# A nanobody against UPF0235 protein Ppha_2415

The binder covered a mixed surface on Ppha_2415, a UPF0235 protein from *Pelodictyon phaeoclathratiforme*. A strand offered backbone hydrogen bonds, neighboring helices and the C-terminal tail offered hydrophobic side chains, and basic residues lay alongside them.

Target sequence: MIELREKNGSAVFVVKAQPRSSKSRVCGLYNGGLKVNLKAAPVDDAANRECCELFSKLFRIPPSRVHILSGQSSRTKTVMVEGISSKAAALVLEPFG

Starting nanobody: QVQLQESGGGLVQPGGSLRLSCAASGFTSDDRIMGWFRQAPGKEREFVAASYELAAAPNYADSVKGRFTISTDNAKNTVYLQMNSLNSGDTAVYYCAAGGGVGRSWRSEEGYEYWGQGTQVTVSS

Predicted complex (target, then binder):
């Protein structure tokens, strides 16, 4: 089960990035968070943009509403999806975990 | 206008195989969840399988895991369901569905915005 927190009406969760993948995709649960494949290295600004684009598409919100709250240079990133409650986010993420 | 058209249903003997196809038109499907549901006589429509370009693995109902395989051909805008080792419990009308909307579940009907007309699969009894 994914561990979701809520900050001012927005869901927050942990992402573990696997770099050097052929496509950006959600892999499944990892220790209460989500394991994702990214093409770029995790220390790169491109990886953060790629991560935001992945969740933008998944939650159907603009990329500007997906925030990396911490871990911008780390494989472990804290992600917020602005305006999506933790209940709504759980429904979107259900098939992965 | 959005259309989903299933094909490939029919009569098959127990242990046999069928491949269902779902041709999509009228939308760009690369960001949509594509799913298969089925409805047996006297039962509610139930989830079978779903795939999504953004997910590394498809999702299957426990009753079909290991026997059914969902796949996509994005160039043809087509989703397939390969059904192997069929038994009488698989007899149903099979529906293709395309996802959308906020707050959706991939395993429930309310997660899907567009639906095909259905194709009958009958495993002889």
């Amino acid at each position: 089960m994914i561990e979701l927190r809520e900050k001012n009406g927005s869901a927050v969760f942990v992402v573990k990035a696997q770099p050097r993948s052929s496509k950006s995709r959600v892999c499944g649960l990892y220790n209460g968070g989500l394991k994702v494949n990214l093409k770029a290295a995790p220390v790169d600004d491109a990886a953060n943009r790629e991560c935001c684009e992945l969740f933008s598409k998944l939650f159907r919100i603009p990329p500007s509403r997906v925030h990396i709250l911490s871990g911008q240079s780390s494989r472990t990133k804290t992600v917020m999806v602005e305006g999506i409650s933790s209940k709504a986010a759980a429904l979107v993420l259900e098939p992965f975990g | 206008q959005v259309q989903l058209q299933e094909s490939g249903g029919g009569l098959v003997q127990p242990g046999g195989s069928l491949r269902l196809s779902c041709a999509a038109s009228g939308f760009t499907s690369d960001d949509r969840i594509m799913g298969w549901f089925r409805q047996a006589p006297g039962k509610e429509r139930e989830f079978v399988a779903a795939s999504y370009e953004l997910a590394a693995a498809p999702n299957y109902a426990d009753s079909v895991k290991g026997r059914f395989t969902i796949s996509t051909d994005n160039a043809k805008n087509t989703v397939y369901l390969q059904m192997n080792s069929l038994n009488s419990g698989d007899t149903a009308v099979y529906y293709c569905a395309a996802g959308g909307g906020v707050g959706r579940s991939w395993r429930s009907e309310e997660g899907y915005e567009y639906w095909g007309q259905g194709t009958q699969v009958t495993v002889s009894s």

Residues are numbered sequentially along each chain, not by an antibody scheme. All structures and binding effects here were computed rather than measured. Each mutant was compared with the reference, meaning the best design up to that point.

At the start, the binder's CDR2 paired its backbone with target V26 and reached the helix carrying target L54, K57 and L58. CDR3 lay against the target's tail, at E94, P95 and F96.

## CDR2 along the target strand

The first mutant combined E53Y and A55N in CDR2 and was expected to reduce affinity. Binder E53 had formed a salt bridge with target K23 and a backbone hydrogen bond to R25, while binder A55 had rested on target F96. The mutant could not be placed reliably. Removing the charge or putting a polar amide beside an aromatic ring could each have been responsible.

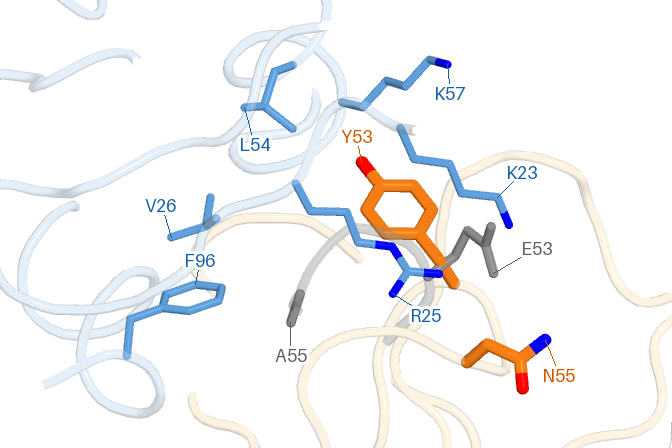
E53Y and A55N laid onto the reference pose near target K23, R25 and F96, with old side chains gray, new ones orange and target residues blue. Dashes in these pictures mark polar contacts in a single prediction; the text counts only contacts that most of the models share.

The binder mutation L54K gave a predicted loss. The leucine had hydrogen-bonded through its backbone to target V26 and nestled against target L54, K57 and L58. No dependable pose emerged with lysine, whose charge probably suited neither the target's leucines nor its K57.

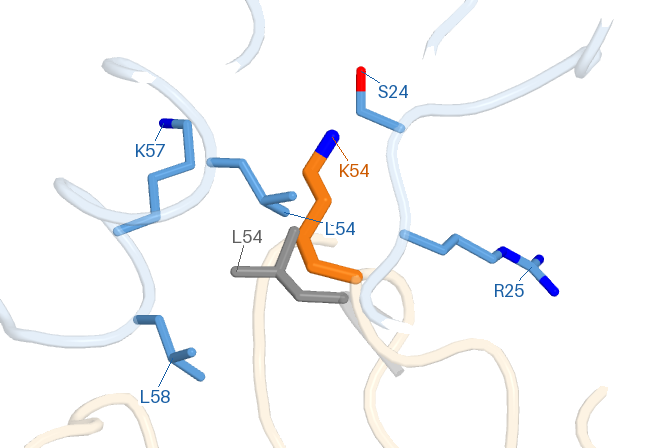
Binder L54K beside target L54, K57 and L58.

Pairing L54F with R104K in CDR3 left predicted binding about the same. Binder F54 kept the bond to target V26 and the contacts with K57 and L58, though not with target L54. Binder R104 had sat near the like-charged target R60, whereas the lysine only grazed V92. Binder S105 and R107 picked up packing against target L91 and E94, respectively. With no net benefit, neither mutation was kept.

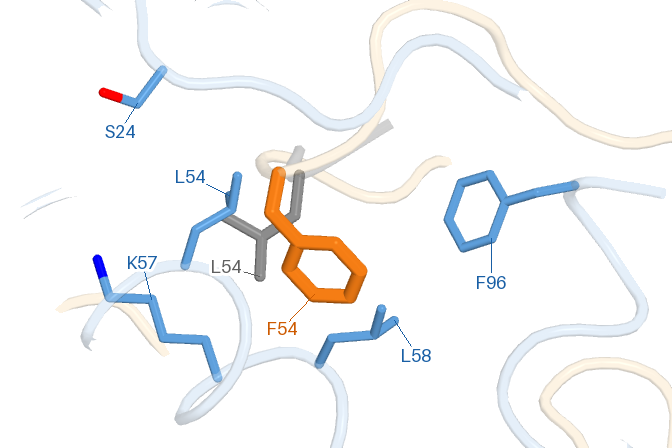
Binder L54F among target L54, K57, L58 and F96.

## Around the target's C-terminal tail

S105T in CDR3 was neutral in the calculation. The serine had hydrogen-bonded to target E94, which threonine scarcely reached, suggesting that this bond contributed little. The starting design remained the reference.

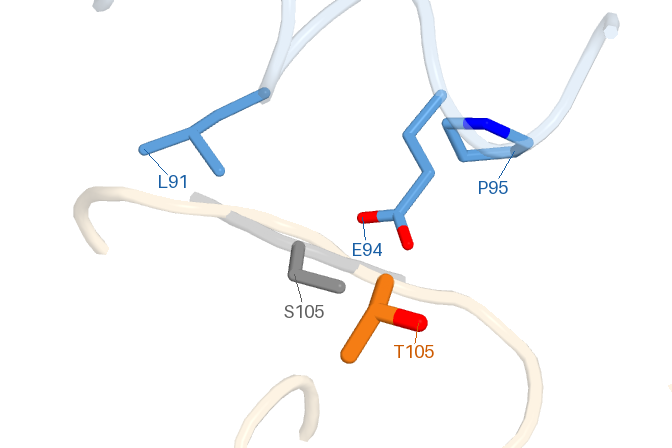
S105T near target L91, E94 and P95.

A55Y in CDR2, together with G100L in CDR3, was expected to enhance affinity. Where alanine had met only target F96, tyrosine spread across V26, L58, P95 and F96 and hydrogen-bonded to the V92 backbone. A large ring with a polar tip plausibly suited this hydrophobic patch and its accessible backbone. Binder L100 leaned on target R60, which glycine had only brushed, and binder Y52 gained a hydrogen bond to that arginine. The two contributions could not be separated here, and both mutations entered the reference.

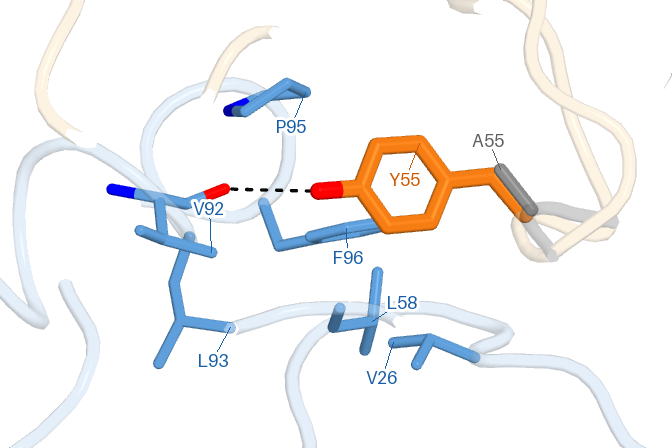
A55Y with target V26, L58, V92, P95 and F96.

The CDR2 mutant carrying E53D and L54F was expected to be a much weaker binder. In the reference, binder E53 had formed salt bridges with both target K23 and R25, and binder L54 had lain against the helix. The mutant had no trustworthy pose. Since L54F had been tolerated in another pairing, suspicion fell on aspartate, which keeps the charge but has a shorter reach, although it was not tested alone.

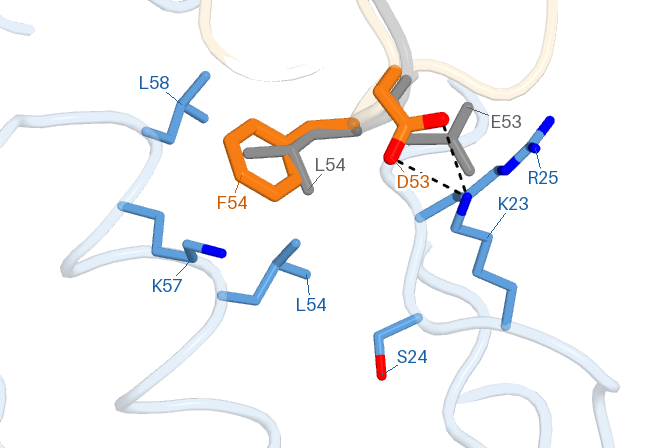
Binder E53D and L54F near target K23, R25, K57 and L58.

Y55E brought a large predicted loss. The tyrosine had bridged the target's strand, helix and tail, and with glutamate the binding arrangement became uncertain. Replacing the ring with a charge among hydrophobic side chains was the likely cost.

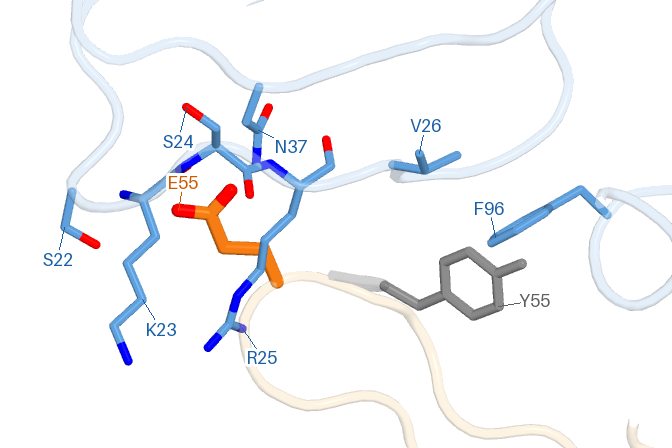
Y55E laid onto the reference pose, with target K23, R25, V26 and F96.

Combining Y55E with N59F, also in CDR2, was strongly disfavored by the calculation. Binder N59 had hydrogen-bonded to the backbone of target P95, a residue that binder Y55 also covered. Again no reliable pose was found. Y55E alone had already been very costly, so this showed only that phenylalanine did not rescue it.

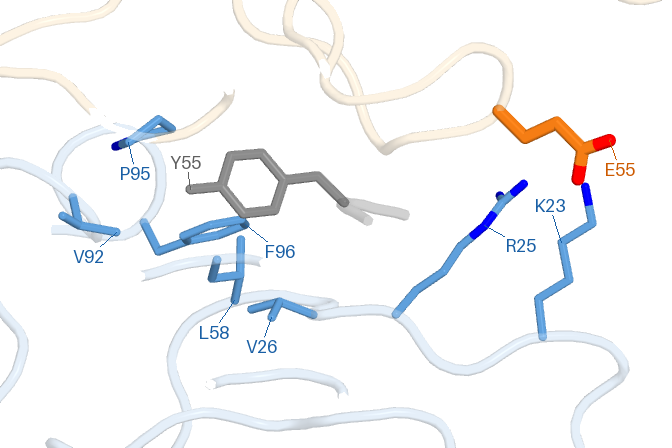
Y55E from the double mutant, overlaid on the reference pose near target V26, L58, P95 and F96.

Y55L was predicted to diminish binding. Leucine retained target F96 but gave up V26, L58, P95 and the hydrogen bond to V92. New contacts from binder W106 to target L58 and from binder R107 to target E94 did not compensate. Hydrophobicity alone seemed insufficient without the tyrosine's reach or hydroxyl.

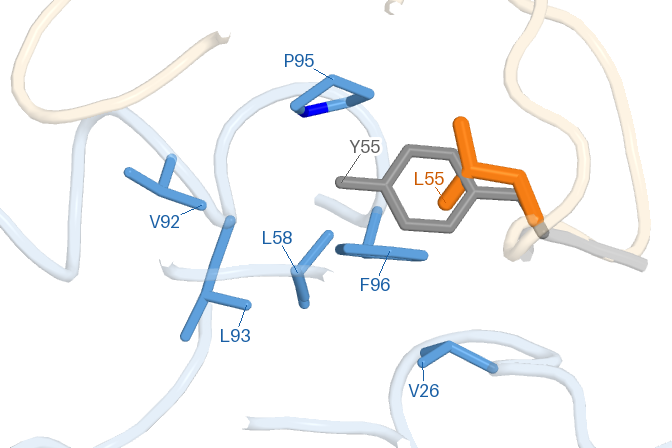
Y55L with target V26, L58, V92, P95 and F96.

Y55P was expected to reduce affinity sharply. The ring and hydroxyl that had engaged the target were gone, and the complex could not be modelled with confidence. Proline may also have distorted the backbone between binder L54 and A56, the partners of target V26. The reference kept Y55.

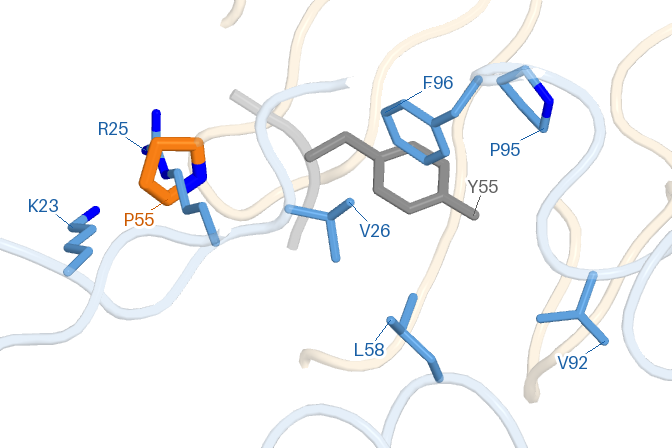
Y55P superimposed on the reference pose, near target V26, L58, V92 and F96.

## The binder loops facing target F59, V92 and F96

G103Y in CDR3 was predicted to boost binding. Glycine had merely skimmed target L91 and V92. Tyrosine settled against target F59, I84, A88 and V92 and hydrogen-bonded to the F59 backbone, apparently filling an unused hydrophobic site. Binder Y52 also gained contact with target F96, and binder V102 with target V92. Although binder E53 lost its salt bridge to target R25, and binder L100 its packing against target R60, the mutant became the reference.

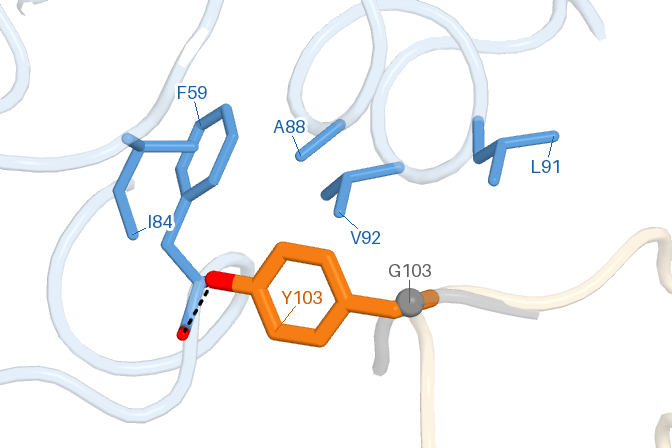
G103Y among target F59, I84, A88, L91 and V92.

Y103F with W106I, both in CDR3, gave a predicted loss. Phenylalanine lacked the hydroxyl for the bond to target F59 and made only glancing contact with F59, R60 and V92. Binder W106 had rested on target F96, while isoleucine met P95 instead. The bond from binder Y52 to target R60 also disappeared. The hydroxyl may have held the ring in place, but the smaller residue at binder position 106 could equally have mattered.

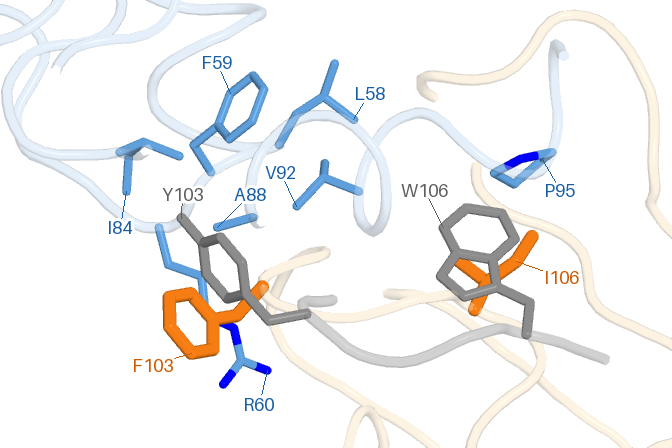
Y103F and W106I with target F59, R60, V92 and P95.

The CDR3 mutant V102A was expected to be a weaker binder. Valine had touched both target R60 and V92, and alanine reached only R60. Binder Y52 lost its bond to target R60, and binder Y52 and N59 both lost packing against target F96. These losses apparently outweighed new contacts from binder Y55, A56 and S105 to target P95, R25 and E94, respectively.

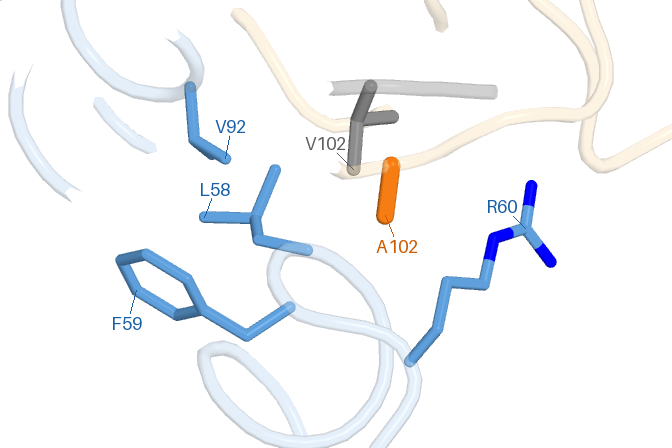
V102A beside target L58, F59, R60 and V92.

P58K in CDR2 produced a large predicted loss. The proline had hardly touched target F96, and the lysine mutant yielded no credible pose, so direct contacts did not explain the result. Proline may have supported the shape of the loop, or the added charge may have been poorly tolerated.

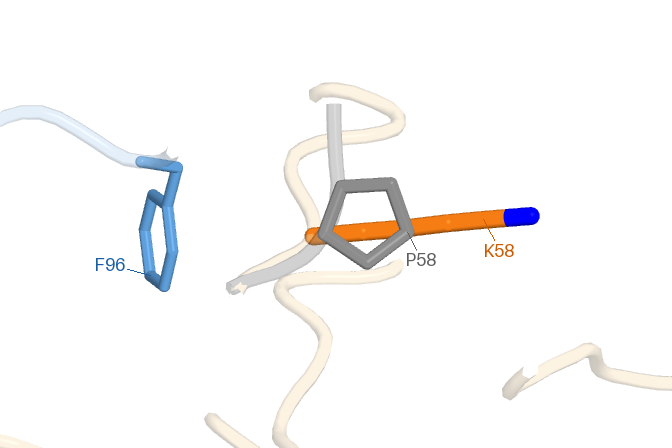
P58K laid onto the reference pose beside target F96.

Y103L was disfavored by the calculation. Leucine kept only target V92, giving up F59, I84, A88 and the backbone hydrogen bond. Binder Y52 lost its contacts with target R60 and F96, and binder V102 its contact with target V92. As at binder position 55, leucine seemed unable to span the site that tyrosine occupied.

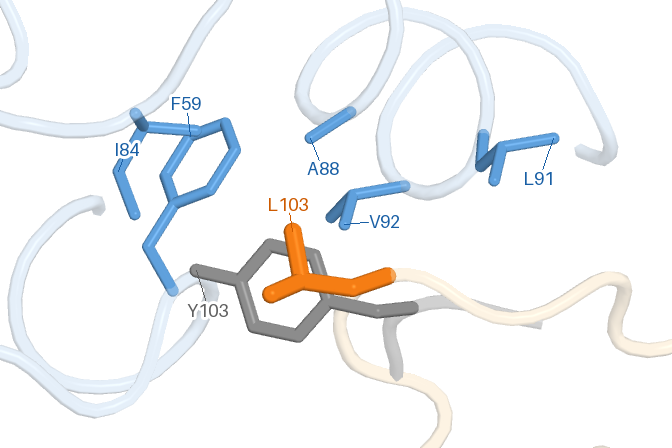
Y103L with target F59, I84, A88 and V92.

G101N combined with V102A in CDR3 gave a predicted gain. Neither glycine nor asparagine at binder position 101 made steady contact with the target, and binder A102 again kept target R60 but not V92. Elsewhere, binder Y55 packed against target P95, binder W106 formed a backbone-to-backbone bond with it, and binder R107 reached target F96, while binder Y52 left target L58 and F96. Because V102A alone had been disfavored, G101N appeared to make the difference in this pairing, perhaps by reshaping the loop. Both mutations were kept.

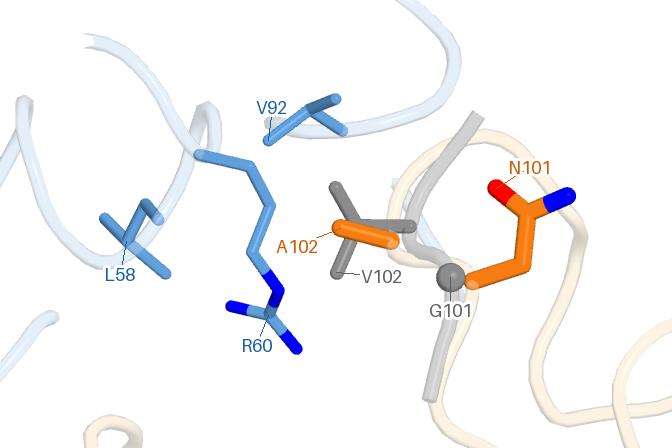
G101N and V102A near target L58, R60 and V92.

## The interface as a whole

The best design overall carried A55Y, G100L, G101N, V102A and G103Y. It was expected to be a much stronger binder than the starting nanobody, with moderate confidence in its modelled interface.

Final nanobody: QVQLQESGGGLVQPGGSLRLSCAASGFTSDDRIMGWFRQAPGKEREFVAASYELYAAPNYADSVKGRFTISTDNAKNTVYLQMNSLNSGDTAVYYCAAGLNAYRSWRSEEGYEYWGQGTQVTVSS

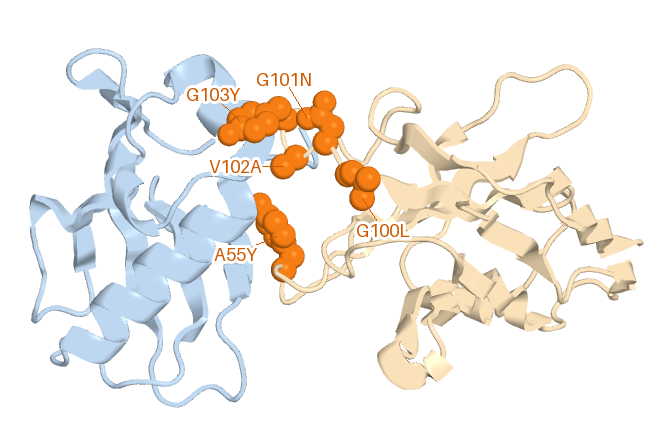
The whole final complex, with the target pale blue, the binder pale orange and side chains that differ from the start as orange spheres.

The predictions favored tyrosines at binder positions 55 and 103, each combining hydrophobic packing with a hydrogen bond to the target backbone. The first covered target V26, L58 and P95, and the second F59, I84, A88 and V92. In CDR2, the favored binder retained E53, P58 and a hydrophobic residue at 54, with the backbones of 54 and 56 paired to target V26. In CDR3, it kept W106 against target P95 and F96, and accepted A102 when accompanied by N101. Binder D31, Y52, L100 and A102 surrounded target R60, although the effect of G100L was never isolated.

The calculations argued against lysine at binder position 54 or 58, glutamate or proline at 55, and leucine in place of either tyrosine. Replacing binder E53 or W106, or removing the Y103 hydroxyl, also looked risky, though that evidence came only from double mutants.